Substitutions in a minibinder designed against the hydrogenase maturase HydE

The target was HydE, the [FeFe] hydrogenase H-cluster radical SAM maturase, from Spirochaetota.

Target sequence: MIREAARYALARVKTRNHSSDSELRKALMLLLEISDPDETVLLCETACTVRNESSGARMAVRALVETSSLCNNDCYYCGLNRGNKKAHRYKLGREDIVCCAKDAFSHGIRTVVLQSGEDGTHAGEVADTIADIKKIGDIAVTLSFGERPRHEYALWKEAGADRYLLRIESTDPELYASMHRNRKLESRLECLDALQELGYQTGSGIMIGFPGQTAGHIADDLIFFTKRGFEMIGMGPFIPHPDTPFARAPSGSVRTTLNAIAAARLCMPNVWMPATTALGSMDKDWRPDALRSGANVLMPNFSPQEKRKLYSIYPGKRCIGERTALVQQECESIARAGGLTVDWSRADAPAFAVTLGKASSAGPA

Starting binder sequence: MSEFLKEMINFTEIMEEAMDSGDEDAKEQSRLTYPVYKREGRKRIAAIDAAGEAGKTPAAKEEKRLIREQIRLQKKLAKR

Computed backbone of the complex, before any changes:
Amino acid sequence: MIREAARYALARVKTRNHSSDSELRKALMLLLEISDPDETVLLCETACTVRNESSGARMAVRALVETSSLCNNDCYYCGLNRGNKKAHRYKLGREDIVCCAKDAFSHGIRTVVLQSGEDGTHAGEVADTIADIKKIGDIAVTLSFGERPRHEYALWKEAGADRYLLRIESTDPELYASMHRNRKLESRLECLDALQELGYQTGSGIMIGFPGQTAGHIADDLIFFTKRGFEMIGMGPFIPHPDTPFARAPSGSVRTTLNAIAAARLCMPNVWMPATTALGSMDKDWRPDALRSGANVLMPNFSPQEKRKLYSIYPGKRCIGERTALVQQECESIARAGGLTVDWSRADAPAFAVTLGKASSAGPA
Amino acid sequence: MSEFLKEMINFTEIMEEAMDSGDEDAKEQSRLTYPVYKREGRKRIAAIDAAGEAGKTPAAKEEKRLIREQIRLQKKLAKR
């Protein structure tokens, strides 16, 4: 049965430009808390309609390269935190990273995502690696190296970096501080500001269901994302790591995560949203369900096979046994299961696609 | 019992067990997280108070009592 309140909340989120923040927040909280099967279908189908009308029924592919398991951060929830003495540490060299990017390019993928903890790699070494990758061909480079000084972000942009992912995790200062030892939300916000000012296609995101997080927090985060105009938003369930204080905490709700993806799509019709690895790492592979809830990106792992298990941000990470040679078939299968077709292009954000296309007409788009 | 209260109770139990075993990260986490649960708990109580007759049921009164109890327990953990 579908409640009139659920229909009303859905309509309010779809017309967000005509809603006060208070009205939008209440509507988002209601959508996030949906558990009725009929209401779930209505929410997810509406989100998919919005996605298909705005961006088409297509799924972008980004090759993930986990460049290092080293991290100077002591975040309470992360298996790679500095204090975890059981973590096996590695760092890929420049040539290995370029090799991974060449491998992705040869499989038809036009974005590589370089991700690590805040490992202290010299900014010049990163810049050289970026420049080498850009020589392979028309390939976008996304970085995810955490908080770095603005001048390092600028150096990397000049070297050819296209995008940057920096998850905010929470816009509530107290909740943010409870998850990050000796870190302040203001510092993360300053980094996000710098990235947008420097012209990166900028992405952020949150975990769903970590201790202290409420539907109100998630709603506030979604409103923040909408106002900032990020081009990419990643959301996945919180998965407790056994070597952290949260070892006994329950995992975040898949239902709430899928509802958040759908709500985000309604708020941000044009945003790129991954079917996150964390969703693929639960009791089953929930990535097709995320695509059927409004997500439209897949991030297959292109790290060297022998290193994948060492990048253990949470237990049971999906992709450790994935075969790179079958990636095209697997992406197409997952996309089909989610009602989408694979888009093998760079799939830049719309505002950036016109600029980066260079030869495209000045027509609408 | 609301999902929020279940989460408060579970967090209190997890932190108490970890702190009893000498986990220094749990001590710091309790101090950092207590203000969050206190604020959200007080918001939940205020919402129940504002709910008219729905906020006056025995279940609603028990919810408020348990939230206040968890705030008190988490305060003690934060001060250990």

All structures and binding effects described here were computed, and none was measured.

The first mutant carried R44A, in helix 2 of the binder, where the arginine made no lasting contact with the target. Applied to the starting design, R44A was predicted to be detrimental to binding, and it was not kept. The mutant could not be placed on the target with confidence. The contacts did not explain this, although the arginine may have supported the binder's own fold or charge balance.

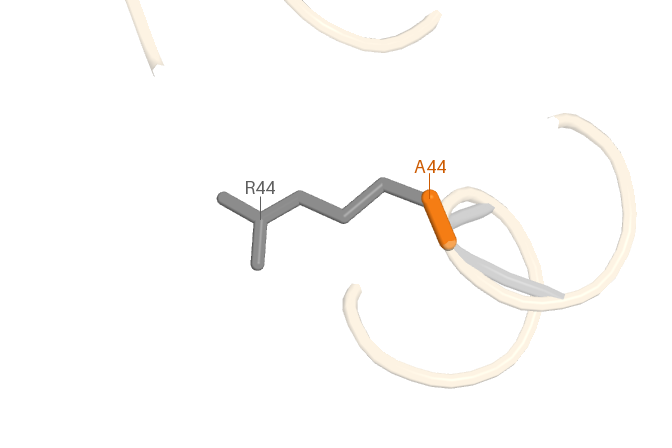
R44A, with the mutant laid onto the earlier design's pose and no target residue near enough to draw; close-ups show the old side chain in gray, the new one in orange and target residues in blue. These views use one predicted model apiece and draw its polar contacts as dashes; the description keeps to bonds found in a majority of the models.

D23K reversed the charge of a binder loop residue that had no steady contact with the target. With this substitution, the binder ended up binding better in the prediction, and the mutant became the best design so far. K23 lay against target R248, while binder D25 lost its contact with target P245. The lysine's long side chain may have added useful packing, but it also brought two positive charges together, so the contacts accounted for the gain only in part.

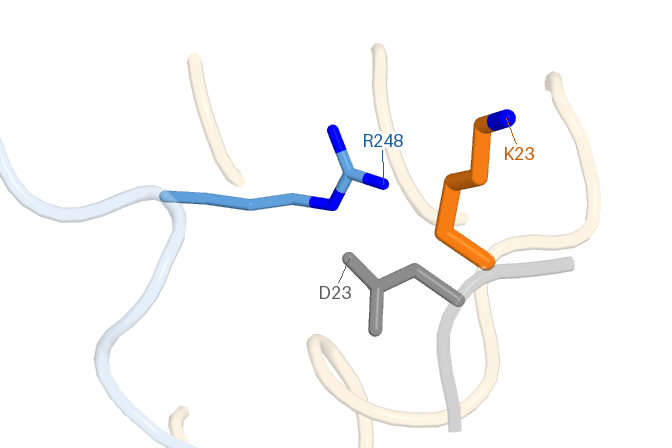
D23K beside target R248, with the old binder laid onto the new pose.

The next mutant added T33F in helix 2, where the threonine only grazed target P211. The predicted hold on the target was much looser than that of the best design so far, and the substitution was discarded. No reliable binding arrangement emerged. A phenyl ring is far larger than a threonine side chain and probably could not fit beside P211 without pushing the helix away.

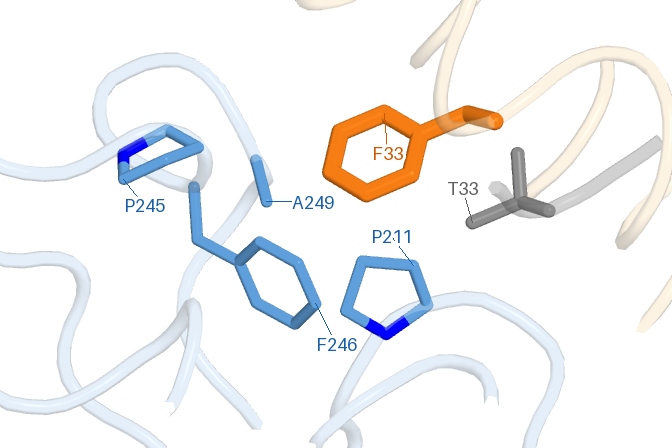
T33F with target P211, P245, F246 and A249.

V36L lengthened a helix 2 side chain that rested against target E174, L175 and G212. This substitution was predicted to be detrimental to binding and was not carried forward. The binder shifted on the target, and L36 lay against S178 and P211 instead. Binder F11 gained contacts with target A249 and P250, and binder A18 with target R248, but binder Y37 lost its hydrogen bond to the backbone of target G212. Leucine appeared too long for the space that valine filled, and the contacts gained elsewhere did not seem to make up for the displacement.

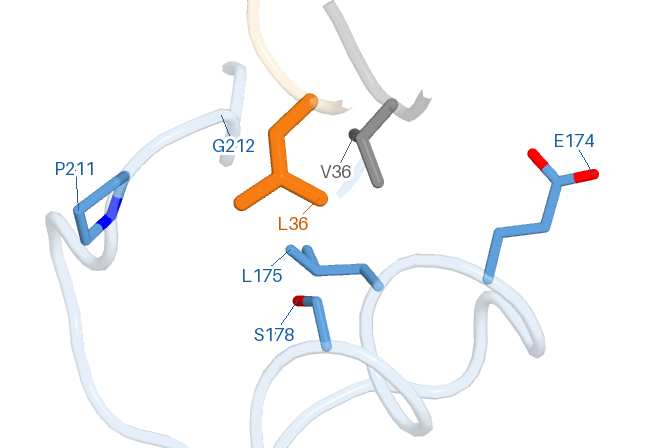
V36L with target E174, L175, S178, P211 and G212.

E40N replaced a helix 2 glutamate that packed against target T214 and H217 and lay near the like charge of target D172. The binder ended up with far worse predicted binding, so E40 was retained. The model gave no dependable placement for the mutant. Asparagine is both shorter than glutamate and uncharged, and losing either reach or charge could have outweighed any relief of repulsion from D172.

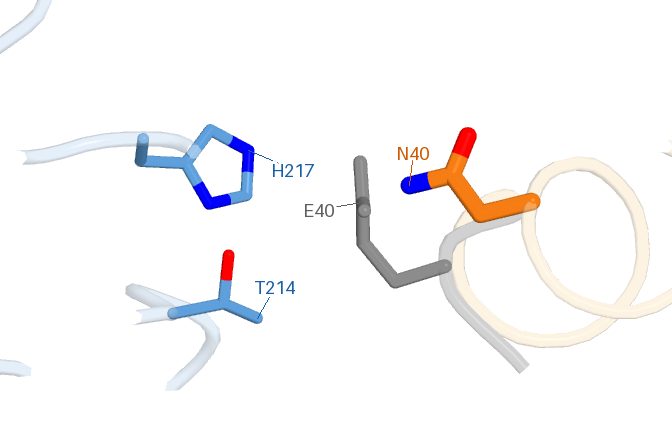
E40N with target T214 and H217, the mutant laid onto the earlier design's pose.

R39E reversed the charge of a helix 2 arginine that formed salt bridges with target D172 and E174 and also packed against E174. Its effect on the modelled hold was a large loosening, and it was rejected. The position of the mutant on the target was left uncertain. A glutamate here would face two acidic side chains, so the substitution most likely turned attraction into repulsion.

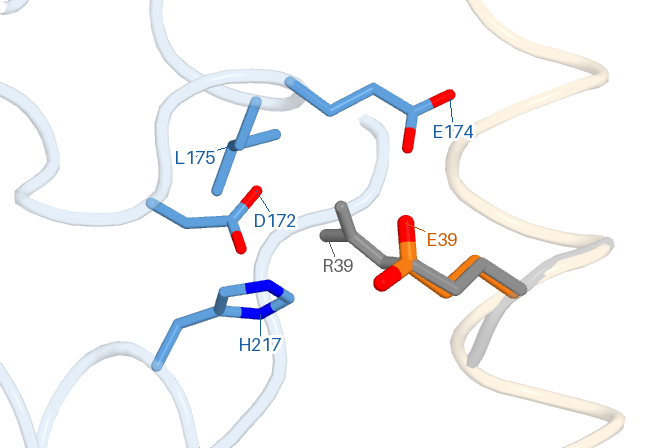
R39E with target D172, E174, L175 and H217, the mutant laid onto the earlier design's pose.

E40Q returned to the glutamate that lay against target T214 and H217, this time removing its charge while preserving its length. Applied to the best design so far, it was predicted to be strongly detrimental to binding and was set aside. Again, no trustworthy complex was obtained. Because glutamine has about the same reach as glutamate, shortening alone was an unlikely explanation for the E40N result. Both results pointed to the carboxylate, which might have interacted favorably with H217 or helped to orient nearby basic side chains of the binder.

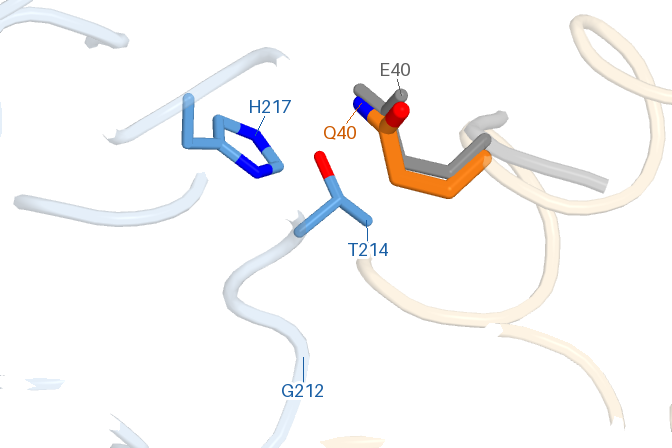
E40Q with target G212, T214 and H217.

K75E reversed a charge in helix 3 of the binder, at a position with no persistent target contact. The binder ended up binding better in the model, and this mutant, which also carried D23K, became the best design so far. E75 likewise stayed clear of the target, so no direct contact explained the gain. A change in overall charge, or in the stability of the lysine- and arginine-rich helix 3, was one possible cause.

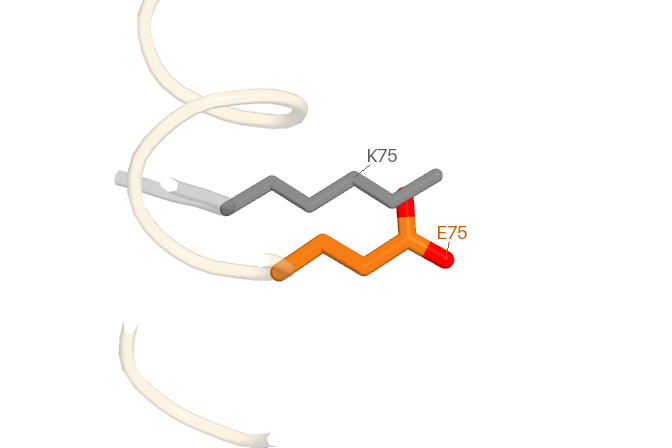
K75E, with no target residue near enough to draw.

F4R exchanged a phenylalanine in helix 1, which leaned on target T214, for arginine. The computed hold on the target became much looser, and F4 was kept. The mutant had no well-defined position on the target. The aromatic ring probably offered a nonpolar surface to T214, and perhaps to the binder's own core, that a flexible, charged side chain could not replace.

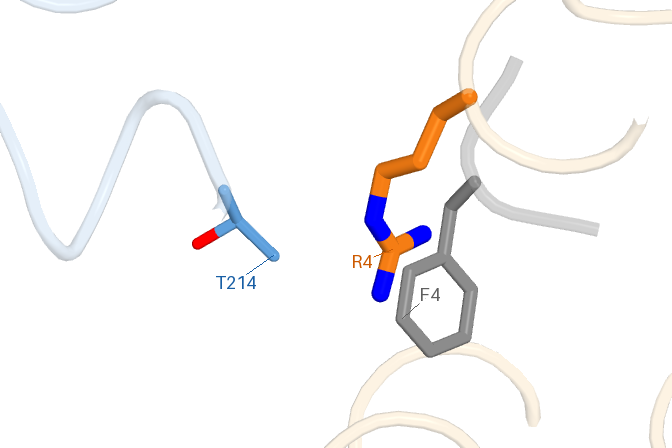
F4R with target T214.

V36A shortened the helix 2 valine that sat against target E174, L175 and G212. This substitution was predicted to be highly detrimental to binding and was dropped. The mutant could not be positioned reliably. Alanine presumably left a gap where the two methyl groups of valine had been. Together with V36L, this suggested a site that required a close match in size.

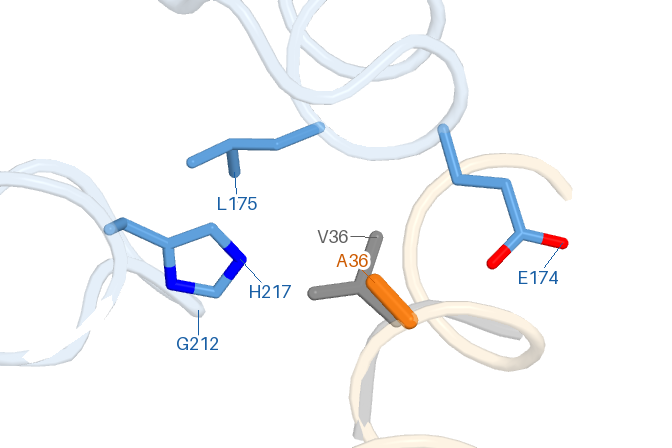
V36A with target E174, L175, G212 and H217, the mutant laid onto the earlier design's pose.

The next mutant combined two substitutions, E7G+P35K. In helix 1, E7 formed a hydrogen bond with the backbone of target G212, and in helix 2, P35 made only glancing contact with target E174. With the pair, the binder ended up with better predicted binding, and both were carried forward in the new best design so far. G7 had no steady target contact, K35 still only brushed E174, and binder T33 now packed against target P211. Replacing a proline may have made helix 2 more regular, and lysine suits an acidic neighborhood, although no new salt bridge appeared. Alternatively, removing the glutamate may have let the binder settle closer. Neither substitution was tested alone, so the gain could not be assigned to either.

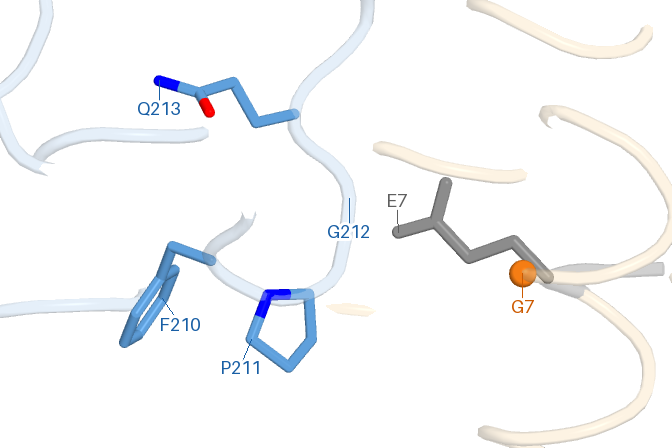
E7G with target F210, P211, G212 and Q213.

E40Q was then tested on this updated binder, in which E40 still lay against target T214 and H217. The predicted hold was much looser, and the glutamate stayed. The binder moved on the target, and Q40 contacted G212 in place of T214 and H217. Binder T33 gained a contact with target F246, while binder R39 lost a hydrogen bond to target H217. This supported the inference that the carboxylate helped to keep this part of helix 2, including R39, seated against H217.

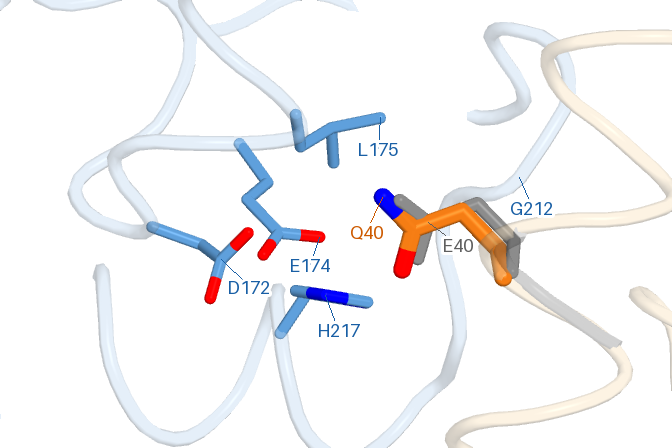
E40Q with target D172, E174, L175, G212 and H217, the old binder laid onto the new pose.

S30A removed the hydroxyl from a helix 2 serine that had no stable contact with the target. Applied to the best design so far, it was predicted to be beneficial for binding, and the mutant took that design's place. A30 made no steady target contact either, which suggested an indirect effect. Alanine favors helices more than serine does and may have steadied the helix that bore most of the interface.

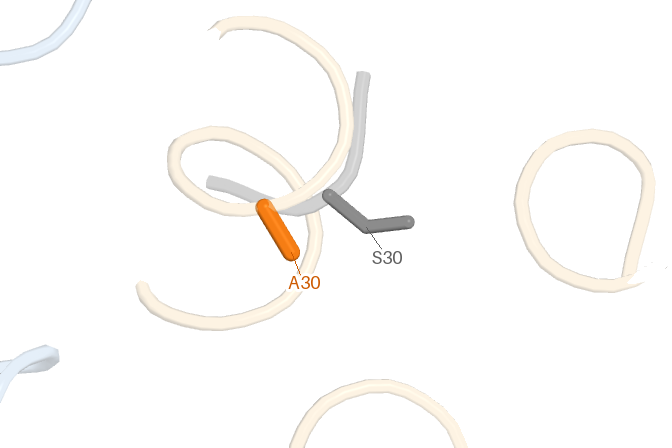
S30A, with no target residue near enough to draw.

V36L was revisited on the binder carrying S30A, where the valine still rested against target E174, L175 and G212. The binder ended up binding worse in the prediction, and V36 was retained. L36 kept contact with L175 and G212 but not with E174. Binder Y37 gained packing with target P211, and binder R39 with target E174, whereas binder E28 and L32 both lost their packing against target Y76. The larger side chain may have levered the earlier part of helix 2 away from Y76, consistent with a site sized for valine.

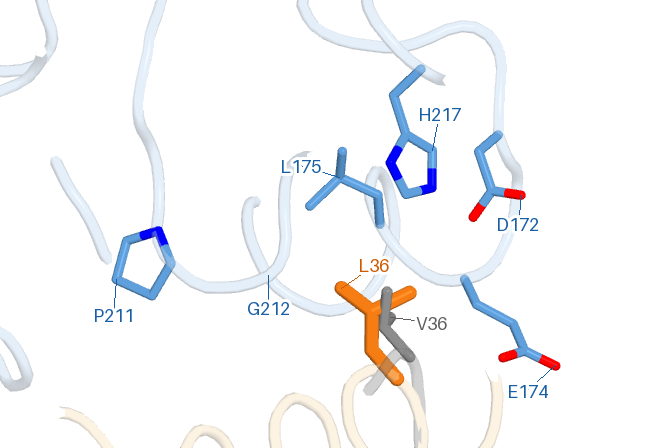
V36L with target D172, E174, L175, P211, G212 and H217.

The best design overall was E7G+D23K+S30A+P35K+K75E. It was predicted to bind far better than the starting design, and its interface was modelled with confidence.

Final binder sequence: MSEFLKGMINFTEIMEEAMDSGKEDAKEQARLTYKVYKREGRKRIAAIDAAGEAGKTPAAKEEKRLIREQIRLQEKLAKR

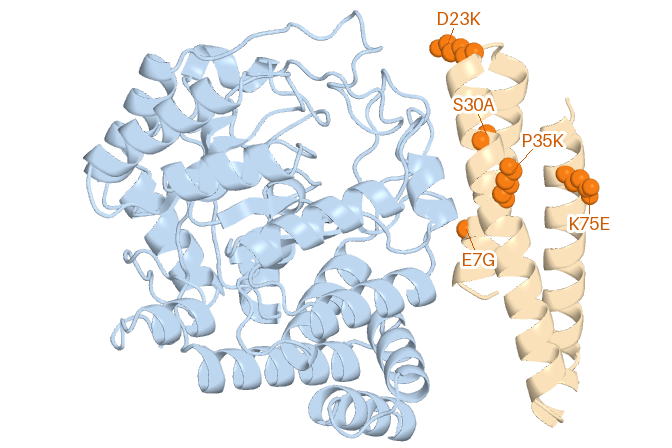
The whole final complex, with the target in pale blue, the binder in pale orange and the side chains that differ from the start as orange spheres.

The predictions favored a binder whose helix 2 carried most of the interface, with a close fit at four positions. Binder position 36 needed a small, branched, nonpolar side chain against target E174, L175 and G212, with valine preferred over both leucine and alanine. Position 39 needed a positive side chain, here an arginine that formed salt bridges with target D172 and E174 and a hydrogen bond with H217. Position 40 favored glutamate over either amide beside target T214 and H217, and position 33 favored compact threonine over an aromatic ring against target P211. In helix 1, position 4 favored phenylalanine over arginine against target T214.

Other contacts in the final model were not tested by substitution. Binder E28 formed a salt bridge with target R181 and a hydrogen bond with Y76. Binder Q29 and Y37 formed hydrogen bonds with the target backbone at S178 and G212, respectively, and binder L32 lay against target Y76 and S178. Binder D25 and A26 met target P245, while F11, I14 and E17 of helix 1 met target P211, A249 and R248, respectively, the last through a salt bridge.

The predicted gains came from positions with little or no steady target contact in the final model, so the predictions favored preserving the central contacts and adjusting the residues around them. The changes to avoid were bulk at binder position 33, a larger or smaller side chain at 36, negative charge at 39, loss of the carboxylate at 40 and a charged replacement for the ring at 4. Trimming R44 to alanine was also disfavored, a sign that residues without target contacts were not all free to change.